# Designing a minibinder against the phosphatase KdsC

A phenylalanine on a surface loop is the landmark of this site on KdsC, the 3-deoxy-D-manno-octulosonate 8-phosphate phosphatase from Desulfovibrionaceae. Near it lie a strand bearing more aromatic rings, a pair of aspartates and two flanking helices.

Target sequence, possibly one domain of the enzyme: MHAEQVAKDIKVIVLDCDGVLTDGGLYYDSEGNVSKRFNVQDGLGIKVVQKAGIPVAVITGLDSEAVKSRIASLGIDDYFAGFLDKMECLEIIRSKYGVSFEHMAYVGDDWVDLGPMRAVGLPVAVANAQPETKDIALLVTQARGGEGAVREVIRFILKAQGKLEQAMSRWNV

Starting binder, 71 residues: SNFEAYGFTEEELREKMRRIYRRMKAEGEIPFSAAIIKALKKEYPNASKVDLAALYQLAEEVKKEEEALEV

Folding the sequences together gives this model.
């Protein structure tokens, strides 16, 4: 099945955080505070795709105040952190939006993402993903997590749906 | 979902969620619907038996109601 054909019918995008929205790096200080780096082009992409009518959700294993703040700033309401089973979160998202799994995209990088990726219609692995994660993906990004991978996925989906030109029109592109 | 099968009325669950929401706001936490459910299940273990999609929808409704009350 071609990723472009599946992307035409995607109605919800679900993202892992570490290694997808970030490069997977954890910056500890001497007091144990953790910092993370996010990509601003991913941020604009997320706002654009939400305006195009495709909600974005985040499922992460690790919770942190930095992630909460970033996710809230992007207008993402569906943020799941510290749940034992990512499939449980995925089912909640599916139910909320009244869609089937084949109309969902999931972007992952590691073994914990295999469950959700096997379930969705558009499994996406970022360039820095583990080999096992890439093996089941319909799309592997050229960009790495934290380096525009999420923007790349969003462009792919919007282009497949014929929505990319409309999405860019507010900047006369 | 039938909350009463698990020992809760819907209004009891809403009131527990309102308290959790307000506590999170007072502590400077962002009250994502998933975080409200997680706190609810920790404080009231029998809530773990309730359908999660139903709890999520209820938490979303409570969050919207509480946000509408804020100045």

Every structure and every change in binding here comes from computation, not measurement.

At the start, the binder's loop residues I30 and F32 rest against the target helix carrying K68 and A72. Binder helix 2 brings A34 and K38 to the target segment from F80 to F83. Binder helix 4 presents L52, Y56, E60 and K63 to target D77, D78, F80, E88, I92 and K96. Each mutant is made from, and compared with, the best design so far, called the incumbent.

## A34→G

A34→G is predicted to be severely damaging. In binder helix 2, the alanine packs against target F80 and F83, whereas glycine only grazes target Y79 and F83. A new salt bridge from binder K38 to target D63 does not compensate. The methyl group probably fills a small space beside the rings, and glycine may also loosen the helix.

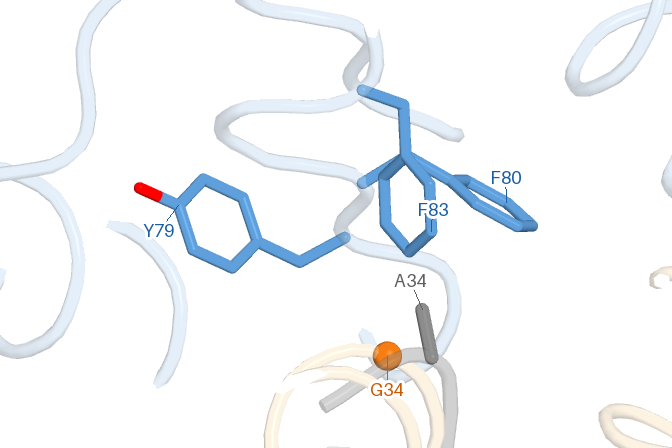
Binder A34→G with target Y79, F80 and F83, showing the old side chain in gray, the new one in orange and target residues in blue. Each close-up shows one of several predicted models, with close polar atoms joined by dashes; the discussion ignores those that don't recur across predictions.

## K41→R

K41→R is predicted to be tolerated, with no real gain. The lysine, in binder helix 2, has no lasting contact with the target. Arginine brushes target F83 and E88, and binder K38 comes to lie on F83. This swap keeps a long, positive side chain and apparently changes too little to matter, so the incumbent stays.

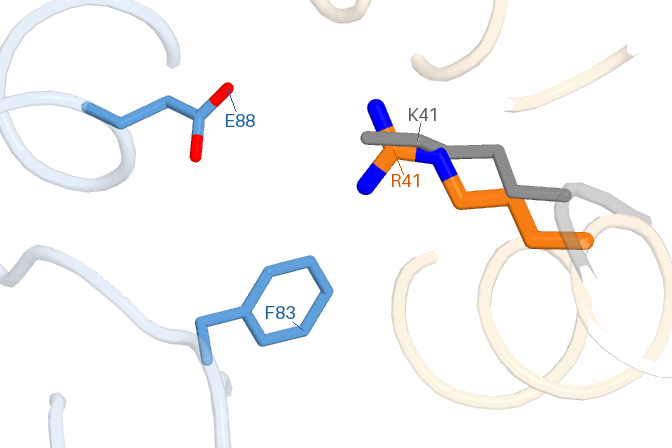
Binder K41→R with target F83 and E88.

## F32→Q and K63→R

With F32→Q and K63→R together, the modelled interaction gets much weaker. The binder's loop phenylalanine sits against target K68, I71, A72 and Y79, and glutamine keeps only Y79. In binder helix 4, arginine preserves the lysine's salt bridge to target D77. Lost nonpolar packing is the likelier cause, although the edits are not tested separately.

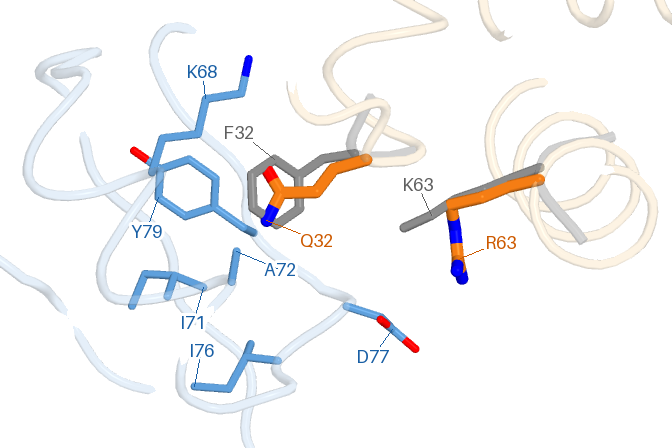
Binder F32→Q and K63→R with target K68, I71, A72, I76, D77 and Y79.

## E60→D

E60→D leaves the modelled interaction about the same, and is not kept. Either acid on binder helix 4 forms a salt bridge with target K96 while sitting near the like charge of target D78. Shortening the side chain seems to leave that balance of attraction and repulsion intact.

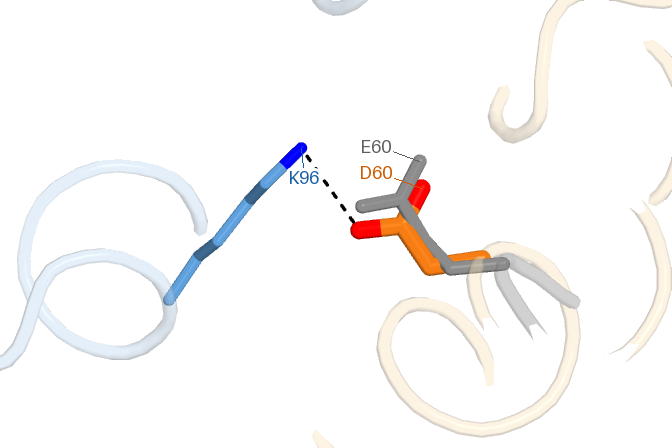
Binder E60→D with target K96.

## Y56→S

The prediction for Y56→S is heavily damaging. From binder helix 4, the tyrosine hydrogen-bonds to target D78 and packs against target F80 and I92. With serine, the binder cannot be placed reliably, so its new contacts are uncertain. Serine has a hydroxyl too, but presumably lacks the reach and bulk to do either job.

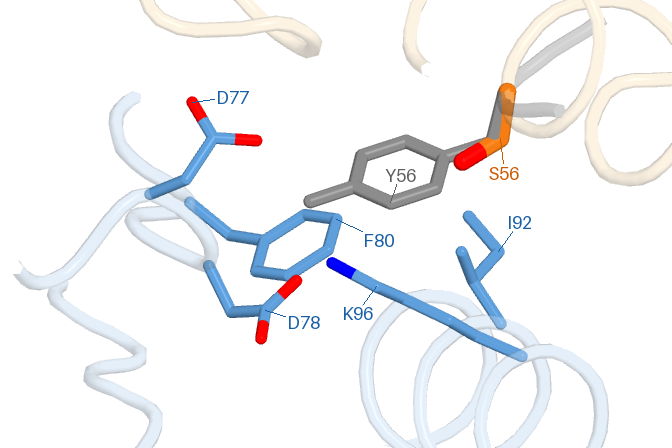
Binder Y56→S with target D77, D78, F80, I92 and K96.

## L52→H

L52→H makes the modelled interaction weaker. The leucine, in binder helix 4, lies against target E88 and I92. Histidine keeps both, reaches target L84 and hydrogen-bonds to E88. Elsewhere, binder A34 loses target F83, and binder E60 approaches the like charge of target D77. A polar ring may suit this partly greasy patch less well, or may shift the binder enough to outweigh the added bond.

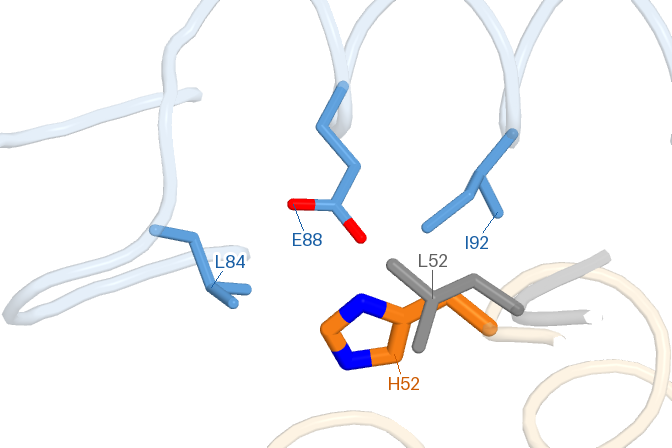
Binder L52→H with target L84, E88 and I92.

## F32→M and A53→S

Combining F32→M with A53→S is predicted to be damaging. Methionine in the binder loop retains target K68, A72 and Y79 but loses I71. Position 53, in binder helix 4, only skims target I92 and S95 as either residue. The loop also gains contacts: binder E29 meets target E65, while binder I30 touches target S69 and makes a backbone hydrogen bond to target K68. A flexible chain may fill the ring's place imperfectly, though a cost from the serine cannot be excluded.

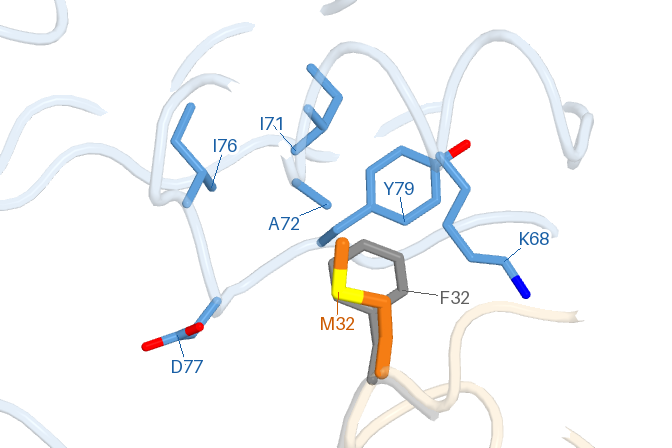
Binder F32→M with target K68, I71, A72, I76, D77 and Y79.

## I30→W and A53→R

The modelled interaction gets far weaker with I30→W and A53→R. In the binder loop, isoleucine touches target K68 and A72, but the bulkier tryptophan holds only A72. Arginine reaches much farther than alanine, packing along target E91, I92 and S95. It forms a salt bridge with E91 but also nears positive target R94. Poor loop fit, charge repulsion or both could be responsible.

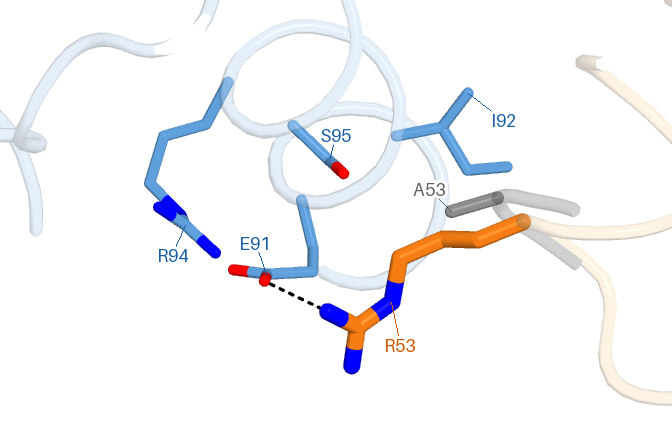
Binder A53→R with target E91, I92, R94 and S95.

## I30→R and K63→F

The pair I30→R and K63→F is predicted to be very damaging. No dependable binding pose emerges, so only chemistry can suggest why. Arginine puts a positive charge where the binder's isoleucine lay against target K68 and A72, and phenylalanine cannot replace the lysine's salt bridge to target D77. Either edit could account for the loss.

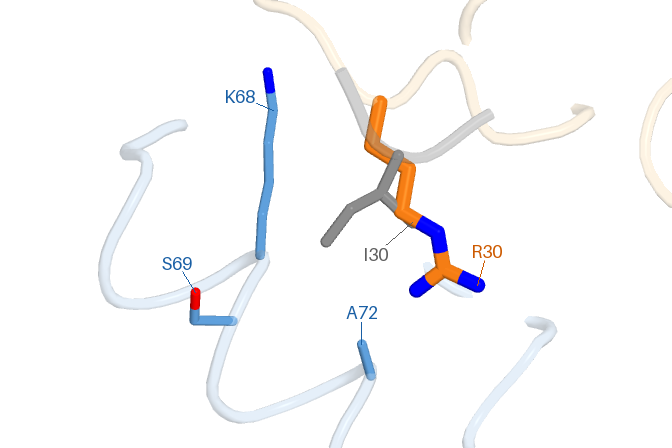
Binder I30→R with target K68, S69 and A72.

## S48→R

S48→R is predicted to be advantageous, and this mutant becomes the incumbent. Neither serine nor arginine at this position in binder helix 3 touches the target consistently. Binder K38 gains packing on target F83, but that also happens with K41→R, to no benefit. The contacts therefore leave the gain unexplained.

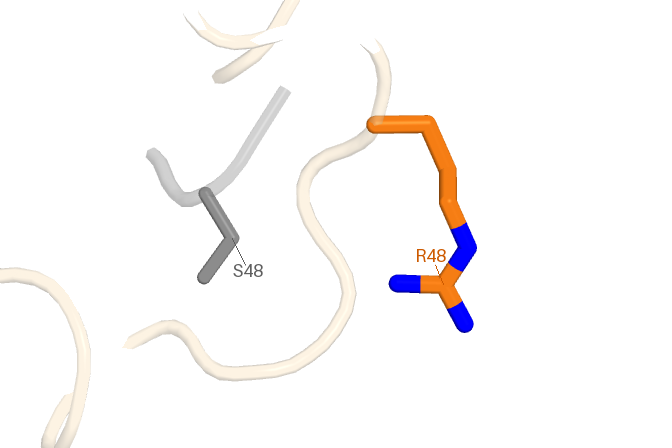
Binder S48→R, with the old binder overlaid on the new pose and no target residue near enough to draw.

## Y56→N

Y56→N makes the modelled interaction much weaker. In the incumbent, the tyrosine hydrogen-bonds to target D78 and lies against target F80, I92 and now K96. The asparagine mutant has no trustworthy placement on the target. A short amide can form hydrogen bonds, but probably cannot span this space or cover its nonpolar surface.

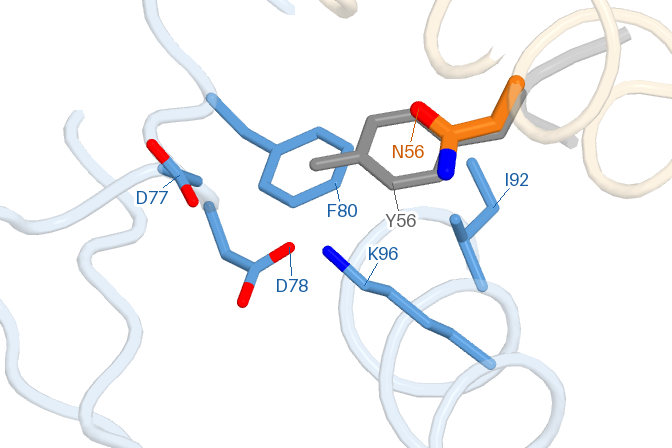
Binder Y56→N with target D77, D78, F80, I92 and K96.

## F32→Y

Although it adds only a hydroxyl, F32→Y is predicted to be damaging. Tyrosine hydrogen-bonds to the backbone of target K68 and A72 and still packs on K68 and Y79. However, the phenylalanine's packing on target I71 and A72 disappears, and binder I30 also loses A72. Accommodating the hydroxyl seems to displace the loop, at a cost the new bonds do not repay.

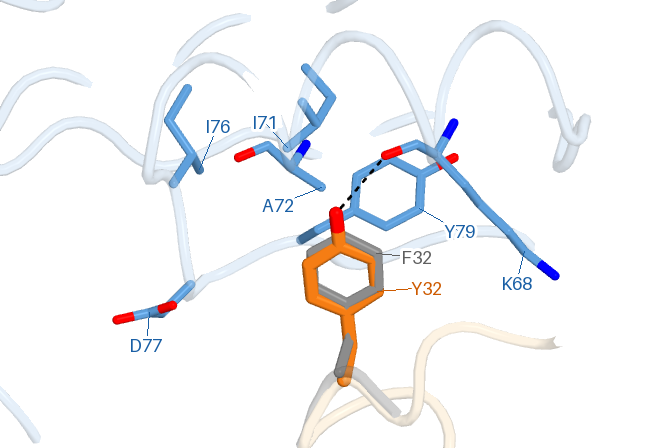
Binder F32→Y with target K68, I71, A72, I76, D77 and Y79.

## S33→P and K41→I

With S33→P and K41→I, the modelled interaction gets stronger, and both edits pass into the new incumbent. Neither original residue in binder helix 2 holds a steady target contact. Now proline rests on target D77 and isoleucine on target F83. Binder F32 also reaches target D77, binder R48 forms a salt bridge with target E88, and binder E60 packs against target K96.

Proline often suits the start of a helix and may steady the adjoining loop, while isoleucine offers F83 a nonpolar partner. Because they arrive together, neither can be given the credit alone.

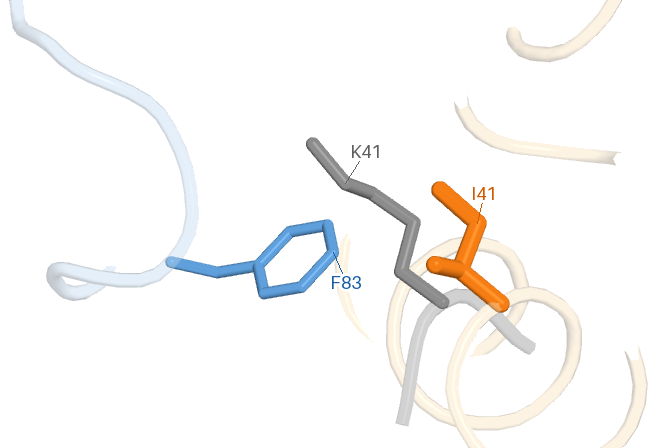
Binder K41→I with target F83.

## A5→K

A5→K is predicted to be tolerated but neutral, so the incumbent is unchanged. This loop position near the binder's N-terminus makes no sustained target contact as alanine or lysine. The added charge presumably just faces solvent.

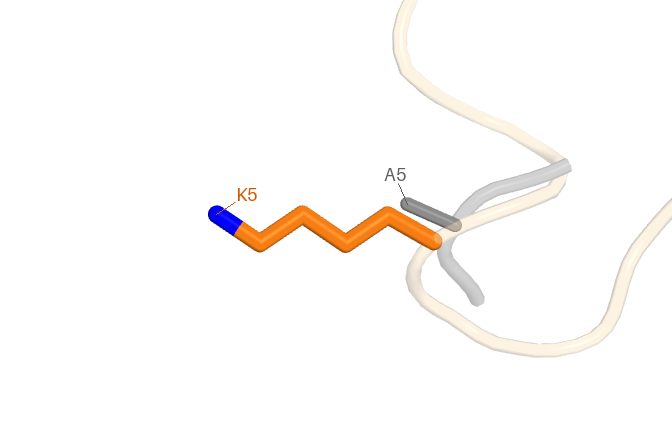
Binder A5→K, with no target residue close enough to show.

## A47→L

A47→L strengthens the modelled interaction and is carried forward in the new incumbent. Like the alanine before it, the leucine in binder helix 3 has no steady contact with the target. Its neighbour R48, however, now packs against target F83 and L84. The effect looks indirect: leucine may settle this part of the binder so that the arginine lies along the target loop.

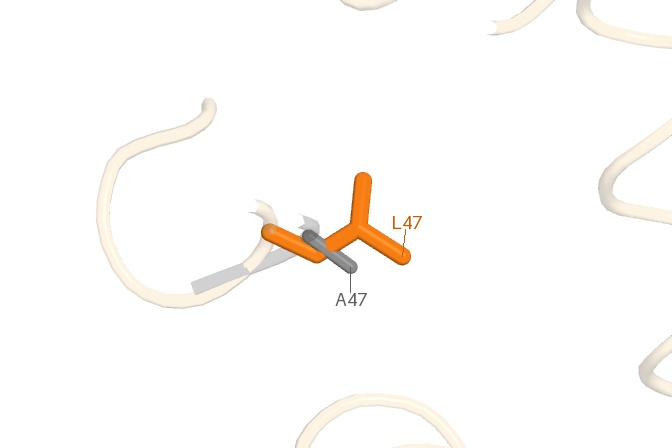
Binder A47→L, with no target residue within drawing range.

## Y56→Q

Y56→Q is predicted to be strongly damaging. Glutamine is long enough to keep the tyrosine's packing partners, target F80 and I92, but the hydrogen bond to target D78 is gone. Merely touching those residues appears insufficient without the broad ring and the hydroxyl it positions.

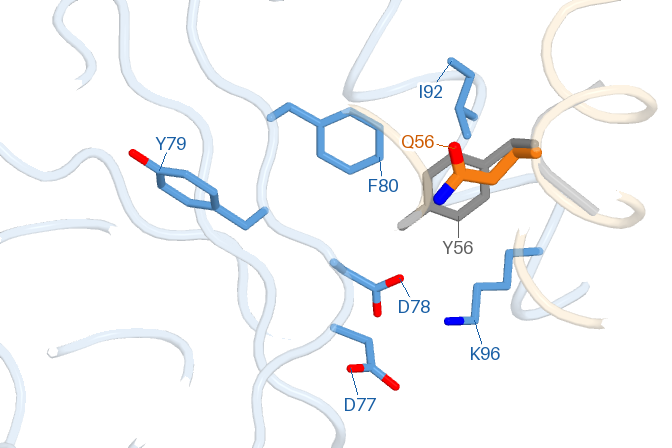
Binder Y56→Q with target D77, D78, Y79, F80, I92 and K96.

## Y56→E

Under Y56→E, the modelled interaction again gets far weaker. Glutamate keeps target I92, loses target F80 and replaces the hydrogen bond to target D78 with a close approach of like charges. Binder I37 gains contact with target F83 while binder R48 loses it. Repulsion probably adds to the problem shared by every replacement tried here, the missing aromatic ring with its hydroxyl.

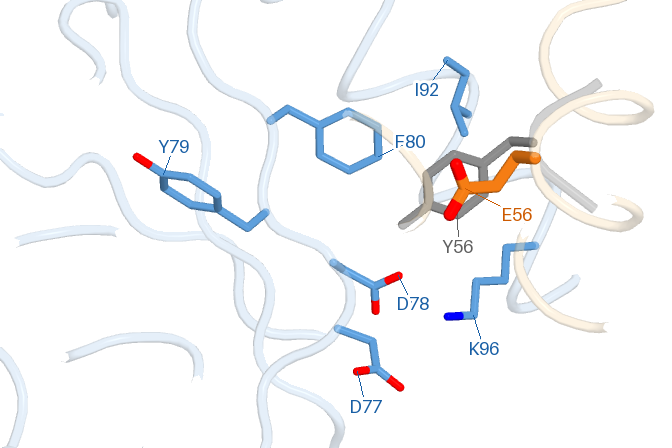
Binder Y56→E with target D77, D78, Y79, F80, I92 and K96.

## The resulting design

The best design overall carries S33→P, K41→I, A47→L and S48→R. Its modelled interaction is much stronger than that of the starting binder, and its interface is predicted with confidence.

Final sequence: SNFEAYGFTEEELREKMRRIYRRMKAEGEIPFPAAIIKALIKEYPNLRKVDLAALYQLAEEVKKEEEALEV

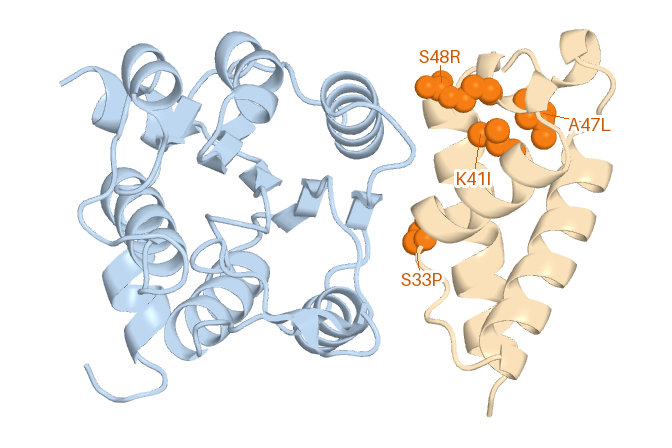
The whole final complex, with the target in pale blue, the binder in pale orange and side chains that differ from the start as orange spheres.

## What this target wants from a binder

The predictions favor tyrosine at binder position 56, bridging target D78 and the nonpolar surface of F80 and I92. They favor phenylalanine at binder 32, against target K68, I71, A72 and Y79, where even tyrosine fares worse. Alanine is preferred to glycine at binder 34, beside target F80, and leucine to histidine at binder 52, beside target L84 and I92. Isoleucine is the safest choice at binder 30, though its replacements are only tested alongside other edits.

The predicted gains gather largely around target F83, which ends up covered by binder K38, I41 and R48, with R48 also paired to target E88. Leucine at binder 47 seems to help from outside the interface, and proline at binder 33 is supported only in combination with I41. Complementary charges complete the site: either acid at binder 60 for target K96, and a basic residue at binder 63 for target D77.

The predictions argue against replacing either aromatic anchor, putting an acid at binder 56 next to target D78, or giving up snug nonpolar packing for an extra hydrogen bond.